Shaping a nanobody against a Rhodovulum Hpt domain

Our target is an Hpt domain-containing protein from Rhodovulum, possibly just one domain of it.

Target sequence: MSVDSDRLADMFVDLGEARAAHLVSISVERLEELMASLDLAAAQVRPGDCVDLAGQIRAVGDSLGLLSLSLAARGVSRAVQSGDPVAVAATMARLRRLAMRSFRIAAELQHRSG

Starting nanobody: QVQLVESGGGLVQPGGSLRLSCAASGFTFRYYAMGWFRQDPGKEREFVAALQWSGGTTAYADSVKGRFTISRDNAKNTLYLQMNNPKPEDTAVYYCARAFDPFDATRPESIDYWGQGTQVTVSS

Backbone model:
Amino acid sequence: MSVDSDRLADMFVDLGEARAAHLVSISVERLEELMASLDLAAAQVRPGDCVDLAGQIRAVGDSLGLLSLSLAARGVSRAVQSGDPVAVAATMARLRRLAMRSFRIAAELQHRSG
Amino acid sequence: QVQLVESGGGLVQPGGSLRLSCAASGFTFRYYAMGWFRQDPGKEREFVAALQWSGGTTAYADSVKGRFTISRDNAKNTLYLQMNNPKPEDTAVYYCARAFDPFDATRPESIDYWGQGTQVTVSS
């Protein structure tokens, strides 16, 4: 997972630890919702919704500095627009793996506040 | 203290254009969802357009889709509403709004601060 640590560090400086951790937590919850919606849209063969949802995932990834996630989301958009179902399946699988890593990062931040 | 100051309102002819600005101060603007609402006298405030903090999703009321564009400039702490091809029914006081929910500035109950409003009048 490639991460722009400056983006998160700036957020913690700008908001303080509590507000920044909260924003990260709800942004990851948003990613969970977007991933579920994207999986459903792909299963139902709704390509316009897939492009829209992948774009939303990319924007959240960019804002949190999750560079690999953002790149993978762009890959899904391109694959859907190409109409190649093998590329869609491959890019979706990669996006899911990177999303799961992002969820673990947020969970670790919450448990570190001992 | 949080302040939201709208400007750019005024009289516009149908088919013309107008750009509203909202200067934000007293908070870390880039981390908040922001929106535009409007209100006719004696009516409730109506949602117009919103941006999430992340900037990835814009939302528009059906009545303005394709004509209005919301945008933000985080470096200038400014929210914009570009109003193209306005219609007489767009006449209203327009309010800048900050949401406490980073992903939803579309509902009045999500708004924790409102601007003073700026009048837009679309003549025939």

The site is helical. It offers the greasy target residues M11, L15, L23, I26 and V60, among polar ones such as D14, S27, R30 and S63. Numbering runs sequentially along each chain, with no antibody scheme, and every change is in the binder. All structures and outcomes here are computed, and none has been measured. The starting nanobody is our first current lead.

Q: Does the Y31H, G56A variant bind less or more avidly than the current lead?

A: Far less avidly, by prediction, with no reliable docking. Binder Y31 in CDR1 lies against target M11, D14, L15 and L23 and hydrogen-bonds to D14, while G56 in CDR2 only grazes target A59. The smaller histidine may fill that patch poorly, though alanine could share the blame.

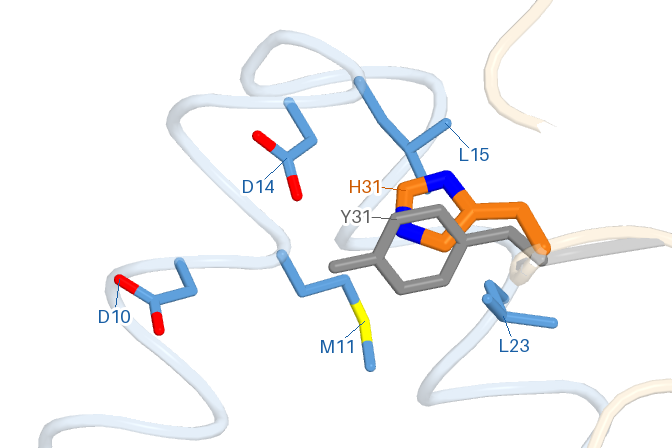
Y31H on the earlier pose near target M11, D14, L15 and L23, with the old side chain gray, the new orange and the target blue. These views use one predicted model apiece and draw its polar contacts as dashes; the text counts only contacts that most of the models share.

Q: Is R30P, S54L, T57S an improvement or a regression?

A: A large predicted regression, with no trustworthy placement. Binder R30 sits near the like-charged target R7, S54 touches target V60 and makes a backbone hydrogen bond with S63, and T57 hydrogen-bonds to target Q56. Proline might distort CDR1, or leucine crowd CDR2.

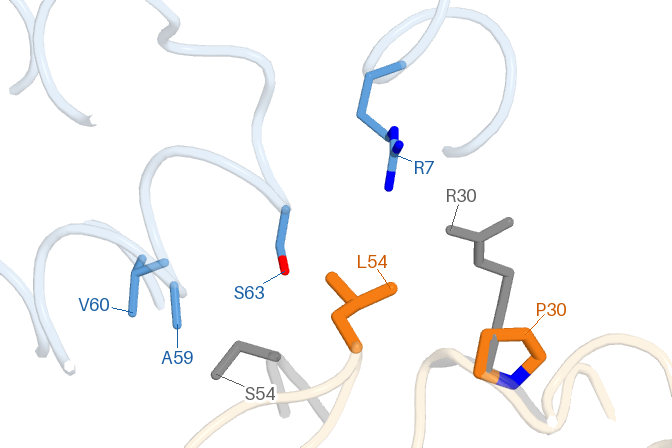
S54L and R30P on the earlier pose, with target R7, V60 and S63.

Q: Is it true that T28N, F103Y binds more poorly?

A: No, it is predicted to bind more strongly, and it becomes the current lead. Binder position 28 in CDR1 touches target D14 before and after. In CDR3, Y103 keeps phenylalanine's contacts with target I26, S27 and R30, adds V60, and hydrogen-bonds to S27, while binder W53 loses its own bond to S27. A ring with a hydroxyl plausibly suits this partly polar surface, but neither change is tested alone.

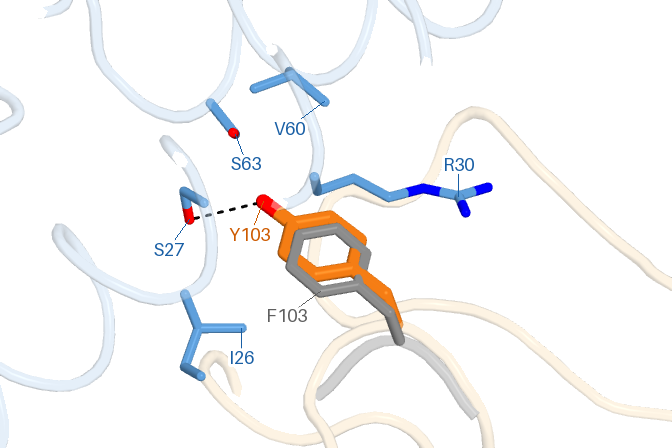
F103Y with target I26, S27, R30 and V60.

Q: What does S54I, T57N do to affinity?

A: Predicted affinity falls sharply. In the current lead, binder S54 only brushes target A59 and S63, and T57 brushes Q56. I54 rests against target R7 and S63, with a backbone hydrogen bond to S63, and N57 skims target G55 through A59. These contacts do not explain the loss.

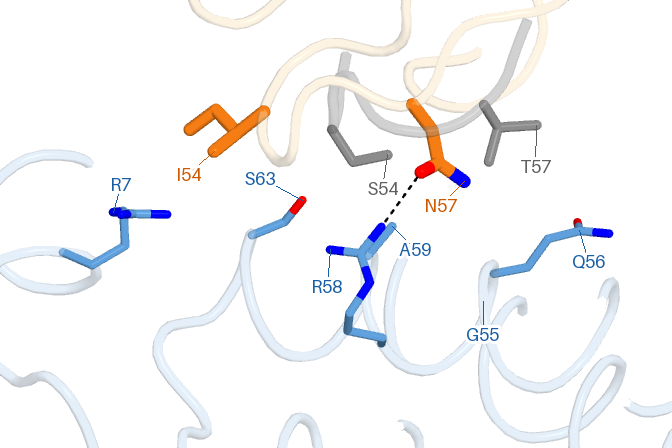
S54I and T57N with target R7, Q56, A59 and S63.

Q: Does Y31F, Y32N, W53V bind less or more avidly?

A: Far less, the prediction says, and docking is uncertain. Phenylalanine lacks the hydroxyl binder Y31 can offer target D14, and Y32's hydrogen bond to target R19 is at risk. Valine probably cannot cover target M11, L23 and S63 as the broad ring of W53 does in CDR2.

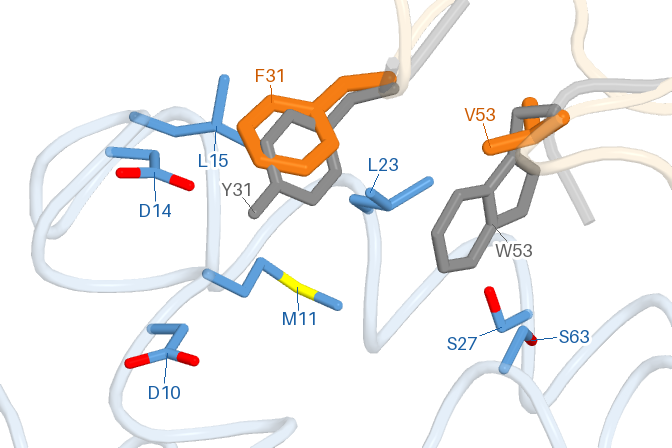
Y31F and W53V on the earlier pose, with target M11, D14, L23 and S63.

Q: Is Y32G, Q52W, P102G a step forward or back?

A: A long step back in the model, with no dependable pose. Glycine removes binder Y32's side chain, and tryptophan adds bulk where Q52 just reaches target R30. P102 nestles against target L23 and I26, so glycine there may cost both greasy contact and CDR3 stiffness.

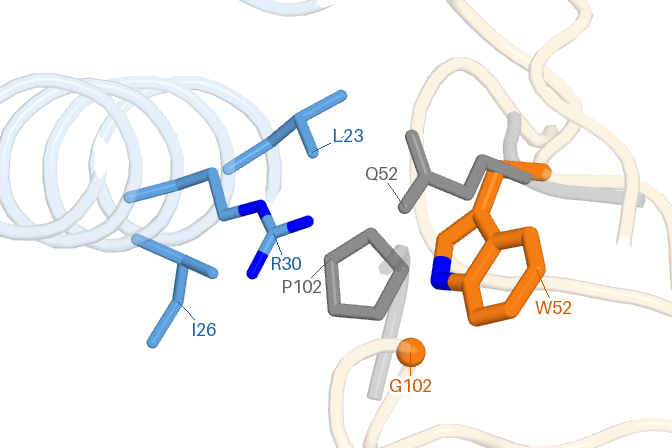
Q52W and P102G on the earlier pose, with target L23, I26 and R30.

Q: A colleague thinks R30V, G56S binds more poorly. Do you agree?

A: No, predicted binding is comparable, and the current lead stays. Valine removes the binder's positive charge near target R7 but finds no steady partner. S56 grazes target A59, as glycine does. Relieving that repulsion seems to buy little here.

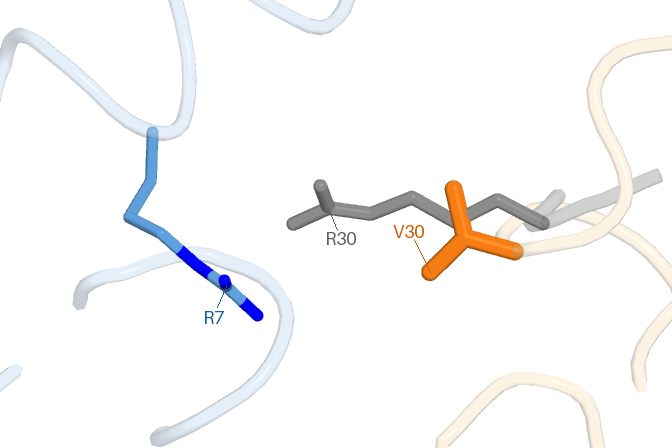
R30V with target R7.

Q: How does Y32N, Y103L affect affinity?

A: Computed affinity drops steeply, and the placement is unreliable. Binder Y32 gives up the side chain that reaches target R19. Leucine at 103 has neither a flat ring to lay along target I26 and R30 nor a hydroxyl for S27, which may account for the drop.

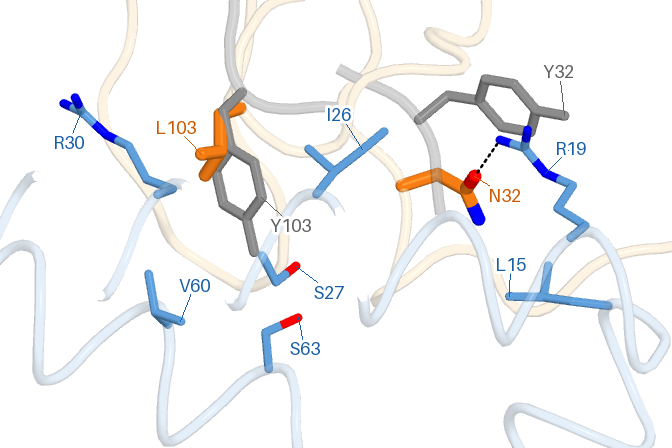
Y103L and Y32N with target R19, I26, S27 and R30.

Q: Does N28I, Y31E bind less or more avidly?

A: Far less avidly in the model, and in a different pose. Binder position 28 loses target D14 and finds nothing steady. E31 leaves tyrosine's patch for target R19, making a salt bridge and a backbone hydrogen bond. An acid probably fits badly among greasy residues beside target D14, and the new bridge does not rescue the variant.

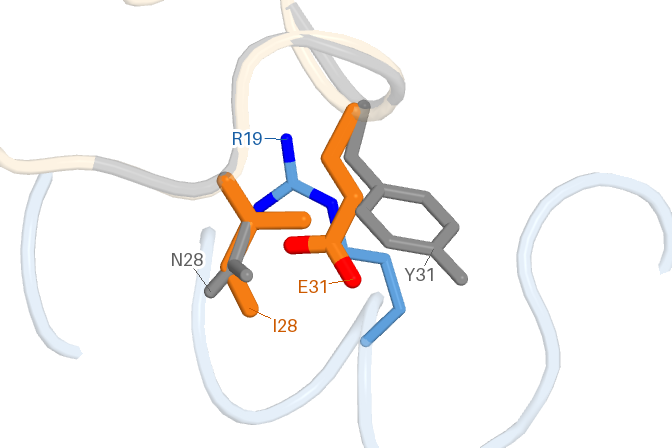
Y31E and N28I with target R19, the old binder laid onto the new pose.

Q: Is S54I, P102F, Y103F an improvement or a regression?

A: A severe predicted regression, with no credible docking. Isoleucine again enlarges binder position 54, F102 may crowd target L23 and I26, and F103 cannot hydrogen-bond to target S27. The starting design docks with F103, so suspicion falls more on the other changes.

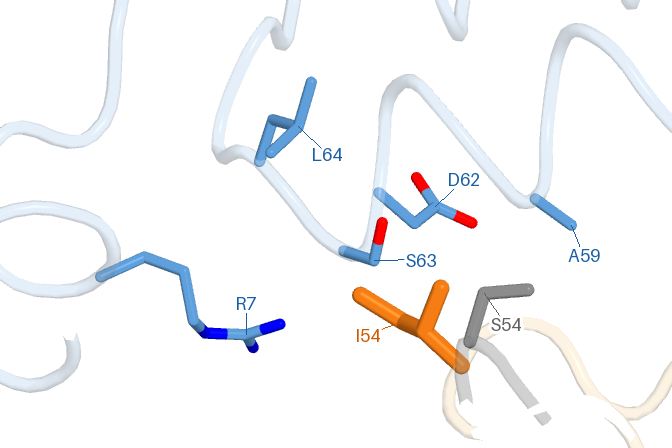
S54I on the earlier pose, with target R7, A59 and S63.

Q: Would you say R30Y, Y32M, G56L binds more poorly?

A: No, it is expected to bind more strongly, and it becomes the current lead. Binder Y30 lightly touches target R7 without arginine's like charge. M32 loses the bond to target R19 and has no steady contact, so that bond appears dispensable. L56 settles against target A59, which glycine only grazes, and binder S54 gains a hydrogen bond to target S63. Leucine on alanine is a plausible hydrophobic gain, though the credit cannot be divided.

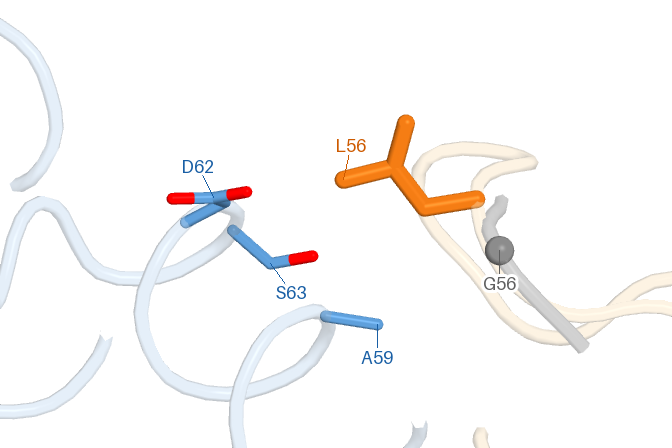
G56L with target A59, D62 and S63.

Q: What is the effect of Y30G, T57K, Y103N on affinity?

A: A large predicted decrease, with the pose in doubt. Binder Y30 only skims target R7, and T57 skims Q56 and A59. The likelier loss is Y103, since asparagine is too short to span target I26, S27, R30 and V60.

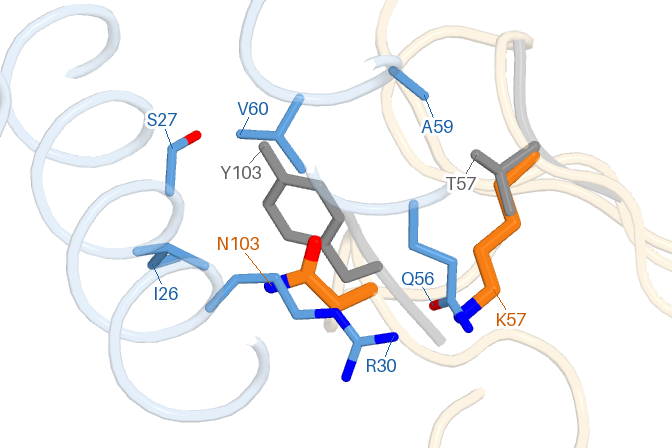
Y103N and T57K on the earlier pose, with target I26, S27, R30 and Q56.

Q: Does Y31K, L56F, Y103S bind less or more avidly?

A: Far less, as computed, with no convincing placement. Both contacting tyrosines of the binder go at once, and a ring replaces leucine beside target A59. Lysine could pair with target D14, but likely covers M11, L15 and L23 poorly.

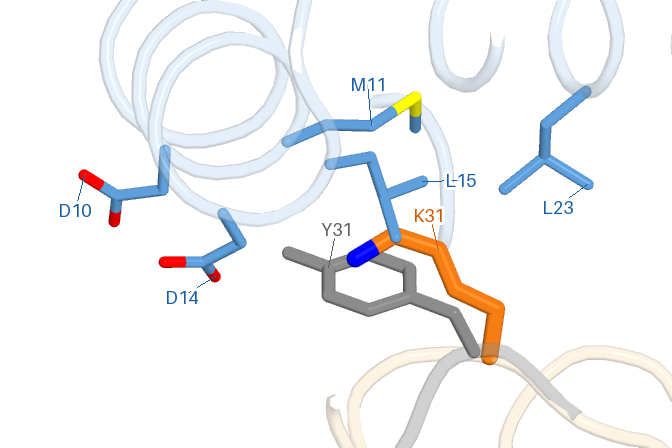
Y31K on the earlier pose, with target M11, D14, L15 and L23.

Q: Is Y31L, L56Y a gain or a loss?

A: A heavy predicted loss, without reliable docking. Leucine keeps binder position 31 greasy, but its side chain cannot hydrogen-bond to target D14. Tyrosine may also be too bulky against target A59.

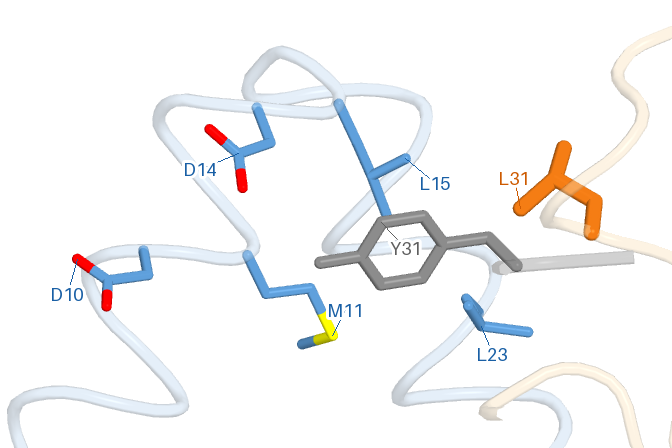
Y31L with target M11, D14, L15 and L23.

Q: Is it true that Y31W, L56D, Y103F binds more poorly?

A: Yes, far more poorly by prediction, and its position is uncertain. Tryptophan keeps binder position 31 aromatic but changes its shape. D56 brings a charge to target A59, near the acidic D62, and F103 drops the hydroxyl for target S27. Any of these could hurt.

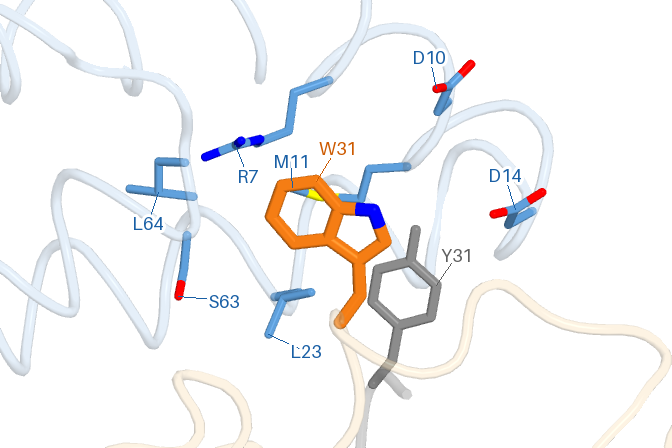
Y31W with target M11, D14 and L23.

Q: How does affinity respond to Y31V, Q52E?

A: Modelled affinity falls a long way, with no dependable pose. Valine lacks tyrosine's reach and its hydroxyl for target D14. Binder Q52 only brushes target R30 and Q56, and any attraction between E52 and that arginine seems insufficient.

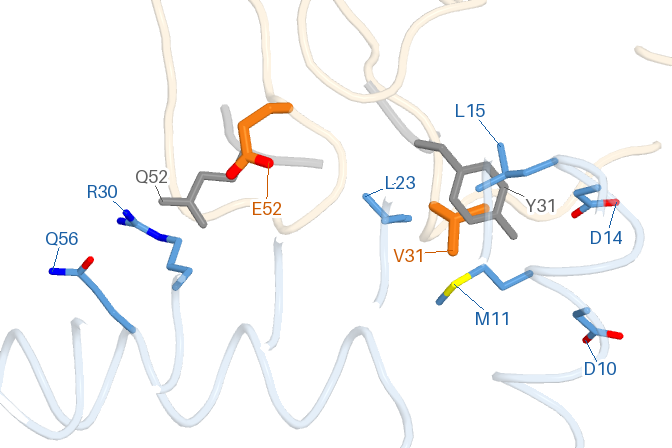
Y31V and Q52E on the earlier pose, with target D14, L23, R30 and Q56.

Q: Does Y31T, L56Y bind less or more avidly?

A: Far less avidly, by prediction, and it docks unreliably. Threonine gives binder position 31 a hydroxyl, but on a stub probably too short to reach target D14 while covering the greasy patch. Y56 beside target A59 again confounds the reading.

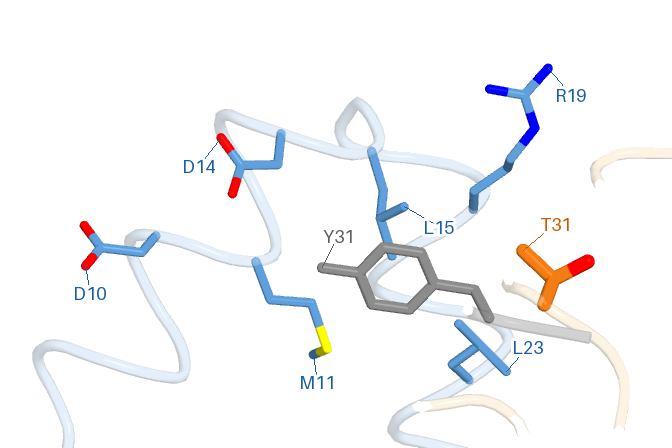
Y31T with target M11, D14, L15 and L23.

The best design overall carries T28N, R30Y, Y32M, G56L and F103Y. It is predicted to bind far better than the start, with moderate confidence in its interface.

Final sequence: QVQLVESGGGLVQPGGSLRLSCAASGFNFYYMAMGWFRQDPGKEREFVAALQWSGLTTAYADSVKGRFTISRDNAKNTLYLQMNNPKPEDTAVYYCARAFDPYDATRPESIDYWGQGTQVTVSS

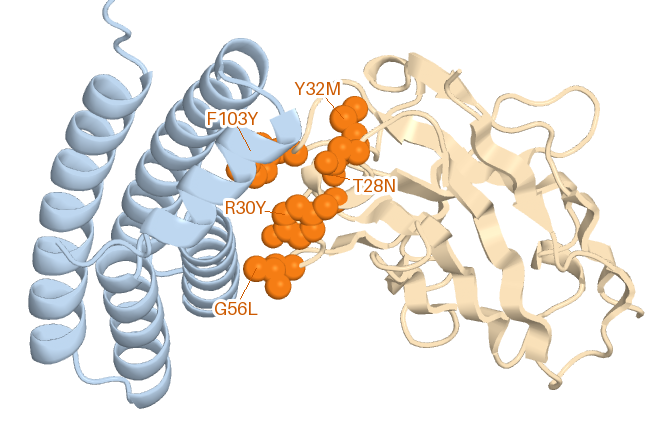
The final complex, target pale blue and binder pale orange, with side chains that differ from the start as orange spheres.

So what does this target want? The predictions favor tyrosine at binder position 31, covering target M11, L15 and L23 while hydrogen-bonding to D14. Every variant replacing it fares far worse, although each carries other changes. They also favor tyrosine at 103, along target I26, R30 and V60 and bonded to S27.

Around these, they favor the binder's broad W53 against target M11, L23, S63 and L64, a compact P102 on L23 and I26, a small polar S54 for S63, and leucine at 56 on A59. Binder N28 ends up touching target L15, while positions 30 and 32 contribute little contact and tolerate some substitutions.

The predictions discourage replacing Y31, shrinking the rings at 53 or 103, putting bulky greasy side chains at 54, and trading the hydrophobic patch for a salt bridge. Because the changes come in groups, each of these preferences remains an inference.